The starting design is a nanobody modelled against the phage head closure protein of Intestinibacter bartlettii, lying across a group of the target's strands and a neighbouring short helix.

Target sequence, possibly one domain of the protein: MRIDEIELVKKAYKSDKIGNQIEVLEKTTVFCEVKSISRTEFYQAAQSGMKPGAAFIIYLFEYDNQDTVIYNDVEYKVIKTYKINENDIELTCERVIG

Starting nanobody: EVQLVESGGGLVQAGGSLRLSCAASGSIISESNNRWYRQAPGKQRELVASITYKGNTLYVDSVKGRFTISRDNAENTLYLQMNSLKPEDTAVYYCWDDTRYGINNKYWGQGTQVTVSS

A model of the two together, with the target as the first chain:
């Protein structure tokens, strides 16, 4: 059973009370397995000019092409996806450095 | 403000059934991700079942085949049908709502006690 959680984030649009379309962030909390979030990867990325990364495995049915992941209040951008099998997808992510 | 009110808990014999309800206000259940959690005395709160806004369901292995999560969009209510109850199912059951929008998008109910006697 996957016990860690991430938020999948993407832009969405909703109508306000008077009919205007407004941009909102859709945040969907999903269960995950954390493949890697390494302090070693962080240090190596910083020295080589690479951004720190993370990888998460989630259920395929929960993925809806979101481009942003939040894990423990840290924001990541999804840079690659890989369908592992019929039920699982791996999200390879880079930390967003501001 | 989102409010979640659980009901339907109680005392039941092993092998019996209960249906828990979670009435929501301030959120739209059909657009939410929802879960049931439970917490037995002295233990950590644990997931029981989840249903996504798309209708996909997940169950922990210990309840799979016995429990069913569902919702009634017209009544804006989340349900947990619990069949073939066992003493180890004894816990306070909490509903959880992820509205999927806004800064503070996750909400908890106050819980309802389920006690399964042997």
């Amino acid at each position: 059973m996957r016990i860690d959680e991430i938020e999948l984030v993407k832009k969405a649009y909703k109508s306000d009370k008077i009919g205007n379309q407004i941009e909102v962030l859709e945040k969907t909390t999903v269960f995950c397995e954390v493949k890697s979030i390494s302090r070693t990867e962080f240090y190596q990325a910083a020295q080589s000019g690479m951004k720190p990364g993370a990888a998460f495995i989630i259920y395929l049915f929960e993925y809806d092409n979101q481009d942003t992941v939040i894990y423990n209040d840290v924001e990541y951008k999804v840079i690659k996806t890989y369908k592992i099998n019929e039920n699982d997808i791996e999200l390879t992510c880079e930390r967003v450095i501001g | 403000e989102v409010q979640l009110v659980e009901s339907g808990g109680g005392l039941v014999q092993a092998g019996g059934s209960l249906r828990l309800s979670c009435a929501a206000s301030g959120s739209i259940i059909s657009e939410s991700n929802n879960r049931w959690y439970r917490q037995a005395p002295g233990k950590q709160r644990e997931l029981v079942a989840s249903i996504t806004y798309k209708g996909n369901t997940l169950y922990v292995d210990s309840v799979k085949g016995r429990f069913t999560i569902s919702r009634d969009n017209a009544e804006n209510t989340l349900y947990l049908q619990m069949n073939s109850l066992k003493p180890e199912d004894t816990a306070v059951y909490y509903c959880w709502d992820d509205t999927r929008y806004g800064i503070n998008n996750k909400y908890w109910g106050q819980g309802t006690q389920v006690t399964v006697s042997s």

Residues are numbered sequentially along each chain, not by an antibody scheme. Every structure and outcome here comes from prediction, so effects on binding are plausible estimates that have not been measured.

The binder's CDR3 follows the target strand around E26 to T29. R100 forms a salt bridge with target E26 and a backbone hydrogen bond with K27, Y101 lies against target K14, V24 and E26, and W96 and D98 meet target T29. K106 pairs with target E7. From CDR1, R35 pairs with target E5 and rests on F31, a ring also touched by binder L47 and L58. In CDR2, N56 meets target F61, while Y53 and K54 reach target D64. Each candidate is made from the best design so far and compared with it.

The first candidate, N33T + K106H, ranks lower than the start. Binder N33 only grazes target T28 and T29, whereas K106 has a salt bridge with E7 and leans on T29. Histidine is shorter and mostly uncharged, so it may not sustain that pairing. The candidate has no dependable pose, and either substitution could be responsible.

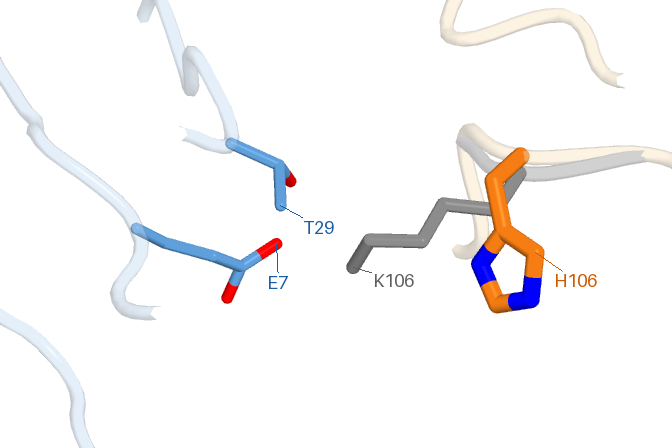
K106H, overlaid on the earlier pose near target E7 and T29, with the old side chain gray, the new one orange and target residues blue. Each close-up shows one of several predicted models, with close polar atoms joined by dashes; the discussion ignores those that don't recur across predictions.

R100N + K106N also ranks lower, and the model cannot place it with confidence. The substitutions remove the positive partners of target E26 and E7, respectively. Asparagine can form hydrogen bonds but lacks the charge and reach of arginine or lysine, a plausible handicap on this acidic surface.

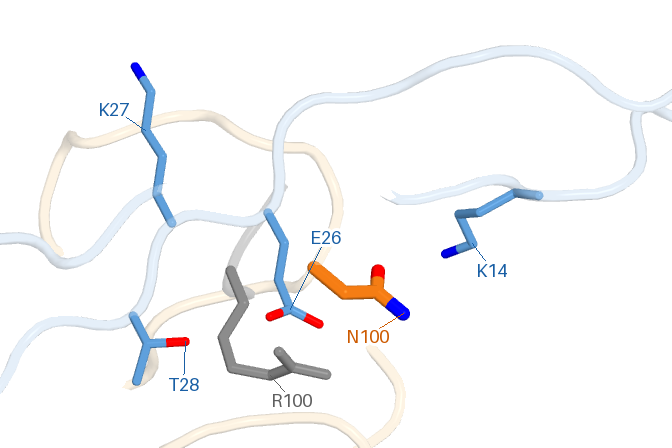
R100N, overlaid on the earlier pose beside target E26, K27 and T28.

With R35N + G102S, the design ranks lower and its placement becomes uncertain. The long R35 side chain had served both target E5 and F31. Binder G102 scarcely meets target L25 and K27, although replacing a glycine can restrict a loop's shape. This pair cannot separate the two effects.

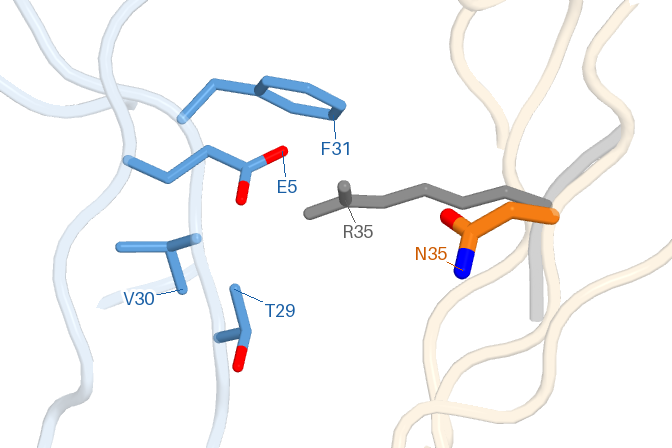
R35N, overlaid on the earlier pose among target E5, T29 and F31.

R100S ranks lower, again without a reliable pose. Serine could in principle keep the backbone hydrogen bond to target K27, but it cannot reproduce the salt bridge with E26 or the packing along E26 and T28. Since this is a single substitution, the arginine side chain itself appears to matter.

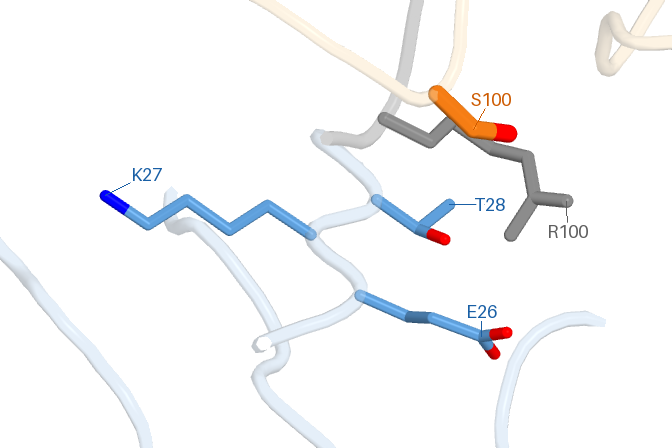
R100S next to target E26, K27 and T28.

Next comes L58F, which ranks lower. The leucine sits against target F31 and Y59, where another aromatic ring might seem a natural fit. Yet no convincing arrangement emerges, perhaps because the larger, stiffer phenylalanine is poorly accommodated.

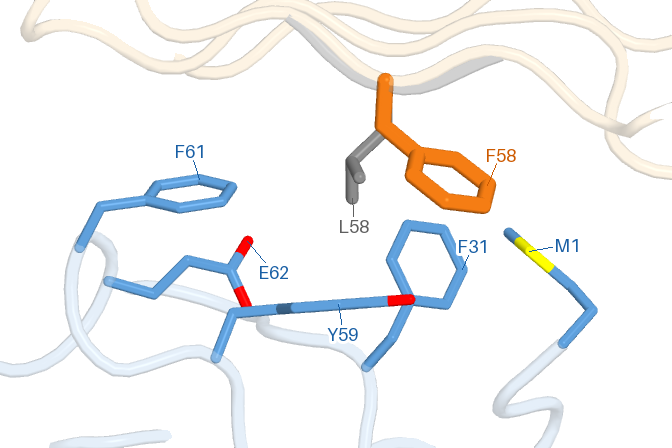
L58F, overlaid on the earlier pose near target F31, Y59 and F61.

D98Q ranks lower as well. The binder's aspartate hydrogen-bonds to both the backbone and the side chain of target T29. Glutamine is longer and neutral, and the candidate has no trustworthy pose to show which difference counts.

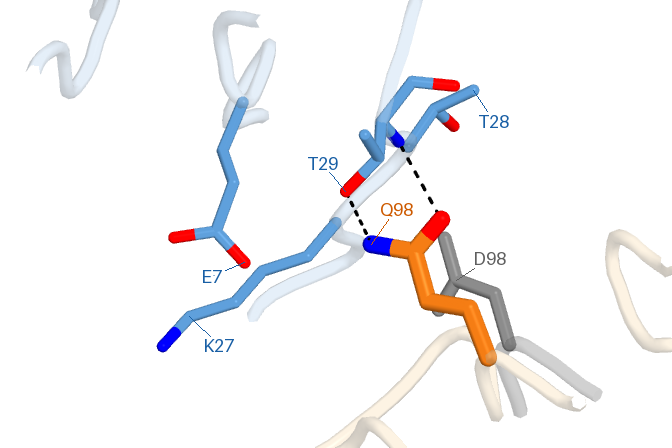
D98Q with target E7, K27, T28 and T29.

R35N by itself ranks lower and leaves the docking unresolved. Changing the arginine is therefore enough to hurt, without G102S. Asparagine is probably too short to lie across target F31, and it brings no charge to E5.

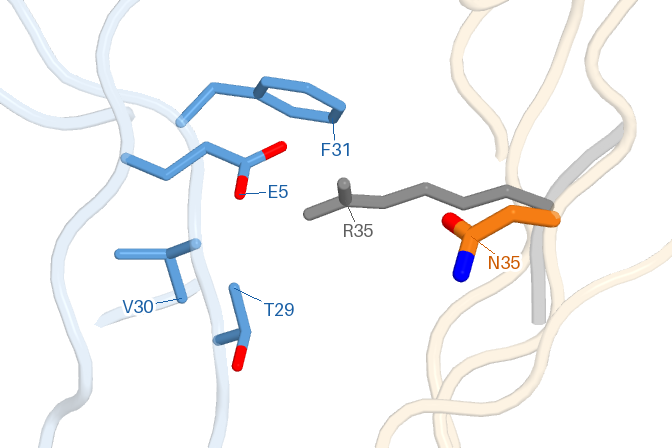
R35N, overlaid on the earlier pose facing target E5 and F31.

S50Y ranks higher and becomes the best design so far. The small serine in CDR2 hardly reaches target F31. Tyrosine packs against both F31 and F61 and adds a hydrogen bond to target E62, while binder L58 gives up its own contact with F31. The likely benefit is that a broad ring occupies underused space beside the target's aromatic side chains.

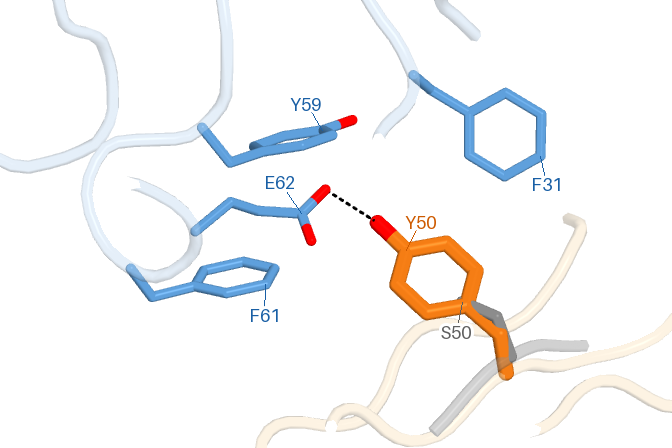
S50Y among target F31, Y59, F61 and E62.

On that background, N56Y + D98E ranks higher, and both substitutions are carried forward. Y56 meets target F61 as the asparagine did, but with a larger, aromatic surface. E98 keeps the hydrogen bond to the backbone of target T29, regains one to its side chain that D98 no longer made after S50Y, and packs on T28 and T29. It also comes close to the like charge of target E7, evidently a tolerable cost.

Nearby, binder I103 and N105 gain hydrogen bonds to target K27, and K106 moves near that residue's positive charge. Binder T52 loses its packing on F61, and K106 its packing on T29. With the changes spread so widely, neither substitution can take the credit alone.

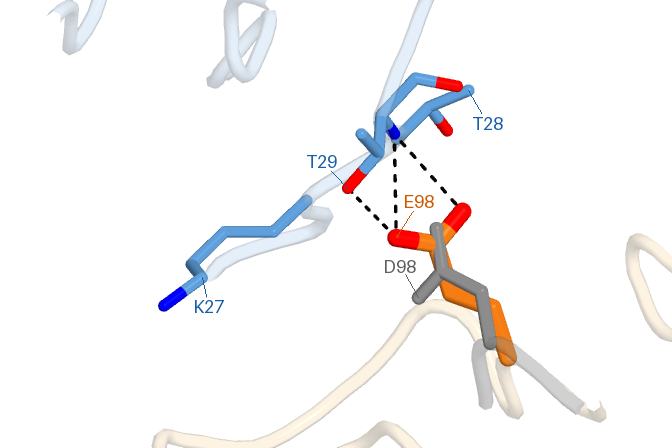
D98E alongside target K27, T28 and T29.

L58V + N105R ranks higher again and is now the best design so far. Valine preserves the packing on target Y59 with a smaller side chain. R105 retains the asparagine's hydrogen bond to the backbone of target K27, packs against that residue, and forms a salt bridge with E7, which binder K106 relinquishes. A positive charge here may also ease the proximity of binder E98 to target E7, although the arginine's effect is not isolated.

Elsewhere, binder N33 gains a hydrogen bond to target T28, K54 gains one to the backbone of F61, and Y101 extends its packing to L25. Hydrogen bonds from binder I103 to target K27 and from R35 to the backbone of T29 disappear.

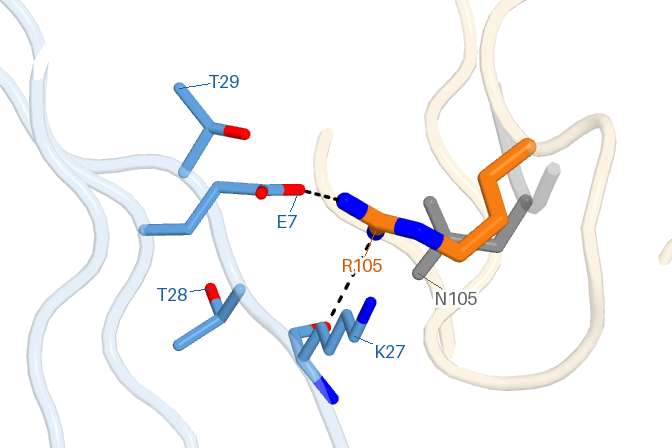
N105R with target E7, K27, T28 and T29.

R35L + Y56L ranks far lower, with no settled pose. Leucine offers a nonpolar surface at both sites, but it cannot pair with target E5 as R35 does, and it lacks the flat ring that Y56 presents to F61. Hydrophobicity alone seems insufficient for at least one of these positions.

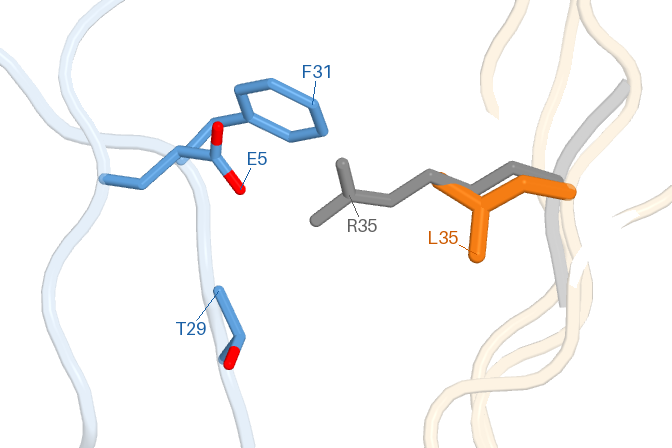
R35L, overlaid on the earlier pose near target E5, T29 and F31.

R35L + Y101A likewise ranks far lower and cannot be docked with confidence. Besides losing the arginine, it removes a tyrosine that covers target K14, V24, L25 and E26 and hydrogen-bonds to E26. Alanine could replace little of that, but its share of the decline is unknown.

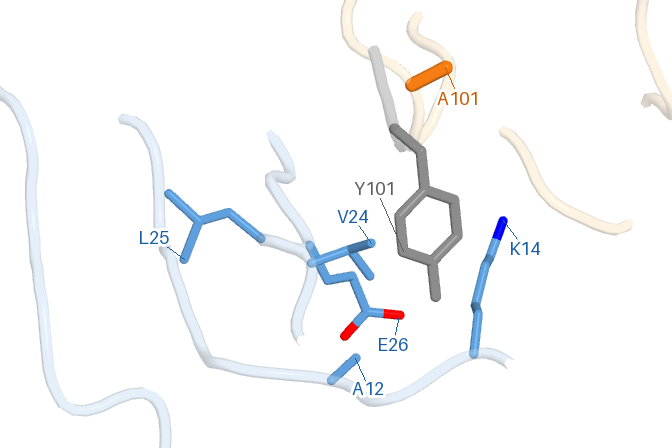
Y101A, overlaid on the earlier pose beside target K14, V24, L25 and E26.

For R35P + E98R the ranking is far lower, and the pose is in doubt. Proline removes the partner of target E5 and may distort the binder's backbone. Arginine at 98 might be expected to suit nearby target E7, but it replaces a hydrogen-bond acceptor at T29 with a bulky donor. Either change could be disruptive.

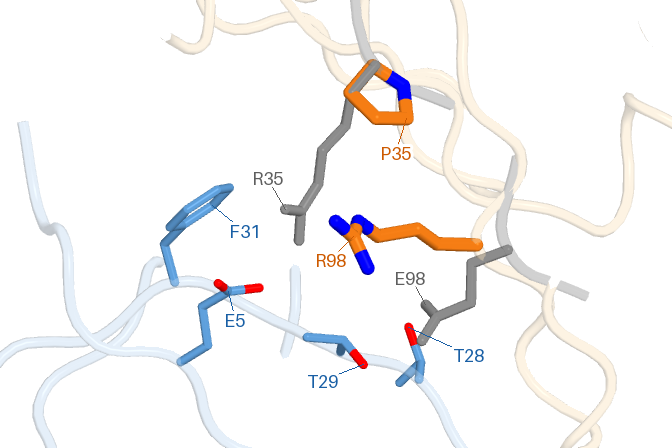
R35P + E98R with target E5, T28, T29 and F31.

V58W ranks lower. Tryptophan still packs on target Y59, as valine does, so the contacts do not explain the drop. Taken with L58F, the result suggests that this position prefers a compact aliphatic side chain to a large ring.

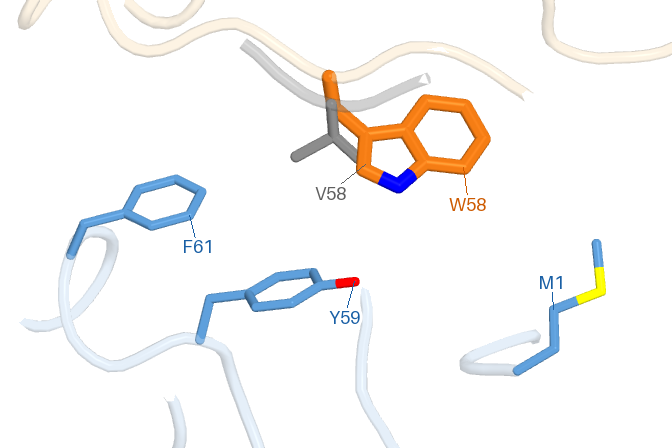
V58W near target M1, Y59 and F61.

The candidate N33D + E98G ranks lower. D33 keeps the hydrogen bond to target T28, but glycine makes no lasting contact where E98 had packed on T28 and T29 and hydrogen-bonded to T29. Binder R35 and R105 pick up hydrogen bonds to T29, and R100 packs on K27, apparently without making up the difference. The missing glutamate is a plausible cause, though added negative charge at 33 may contribute.

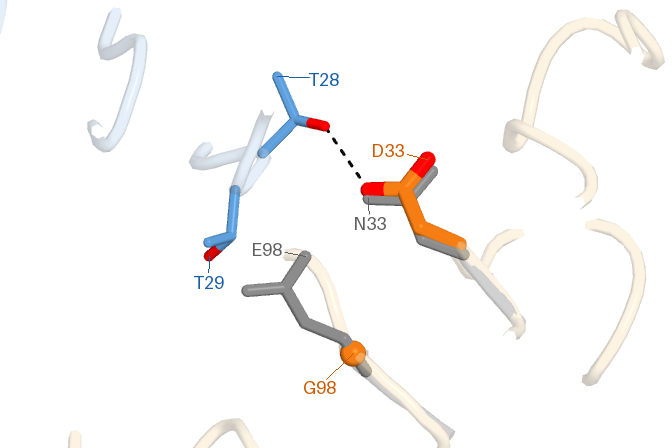
N33D + E98G beside target T28 and T29.

Y50S + Y56N, which restores two starting residues, ranks far lower. In the best design so far, Y50 packs on target F31, and serine only brushes it. Position 56 touches target F61 with either side chain. The result agrees with the earlier gain from S50Y and supports the value of the two rings together, without establishing what Y56 adds separately.

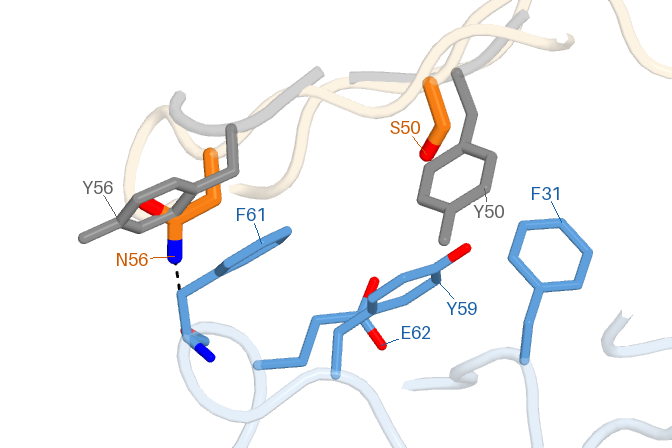
Y50S + Y56N among target F31, Y59, F61 and E62.

R35F + T52I ranks far lower and yields no credible pose. Phenylalanine could conceivably stack on target F31, but it would leave E5 without its salt bridge. Binder T52 makes only glancing contact with target F61 and E62, and the effect of isoleucine there cannot be distinguished.

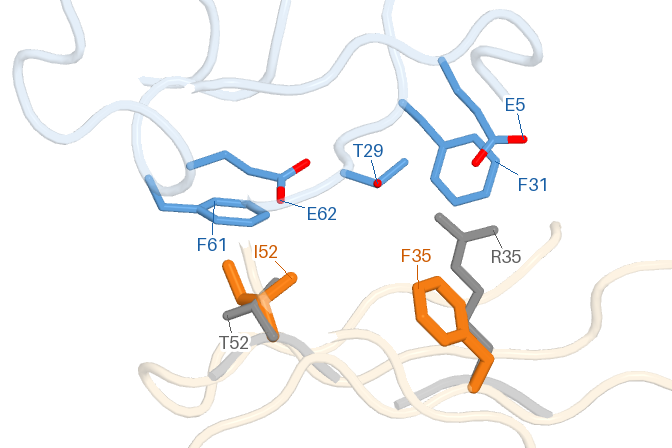
R35F + T52I, overlaid on the earlier pose near target E5, F31, F61 and E62.

With Y56W + E98H, the design ranks far lower, its position on the target uncertain. Tryptophan stays aromatic but is bulkier than the tyrosine against target F61. Histidine lacks the flexible reach and carboxylate that E98 brings to T29. One or both sites may be selective about shape.

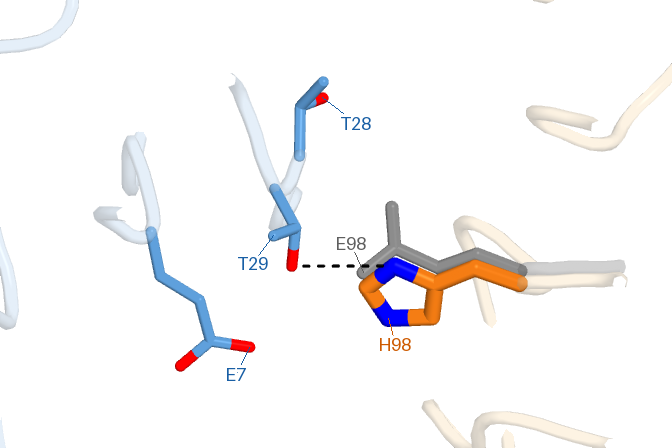
E98H next to target E7, T28 and T29.

R35Q + Y59T ranks far lower, and no firm pose is found. Here Y59 is the binder's own residue, which only skims target M1, though it could support the nanobody's fold. Glutamine at 35 is polar and fairly long, but it cannot form a salt bridge with target E5, like every other replacement tried there.

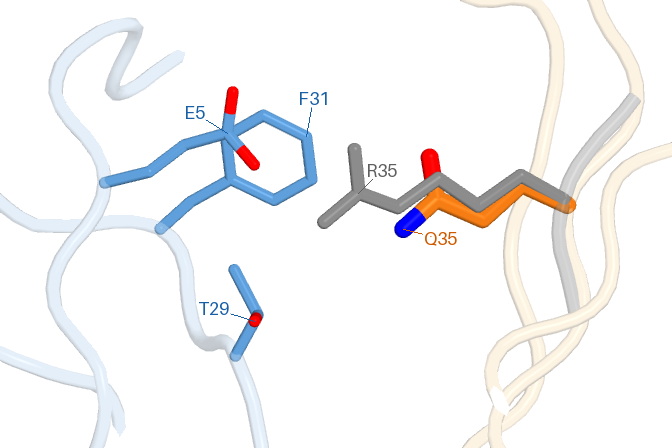
R35Q, overlaid on the earlier pose near target E5, T29 and F31.

The best design overall carries S50Y + N56Y + L58V + D98E + N105R. It ranks far higher than the start, and its predicted interface is moderately confident.

Final nanobody: EVQLVESGGGLVQAGGSLRLSCAASGSIISESNNRWYRQAPGKQRELVAYITYKGYTVYVDSVKGRFTISRDNAENTLYLQMNSLKPEDTAVYYCWDETRYGINRKYWGQGTQVTVSS

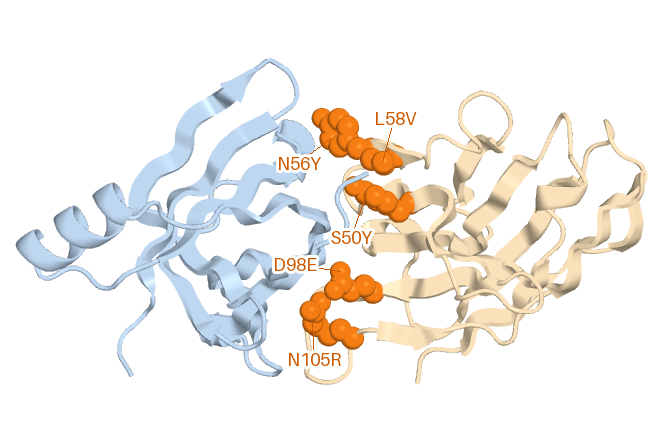
The whole final complex, with the target pale blue, the binder pale orange and side chains that differ from the start as orange spheres.

The predictions favor a binder that answers this target's glutamates with long, positive side chains: R35 for E5, R100 for E26 and R105 for E7. Single substitutions support the arginines at 35 and 100, while the case for 105 rests on a paired change. Along the target strand from V24 to T29, the favored arrangement combines a broad ring at binder position 101, backbone hydrogen bonding to K27, and a glutamate at 98 that reaches T29.

On the target's aromatic patch, the predictions favor tyrosine at binder position 50 against F31, supported by L47, and, less certainly, tyrosine at 56 against F61. A compact valine or leucine at 58 suits target Y59. They argue against neutral replacements for R35 or R100, large rings at 58, and giving up the carboxylate at 98. Added bulk appears useful where a side chain falls short of the target, as at 50, but is no dependable gain where contact already exists.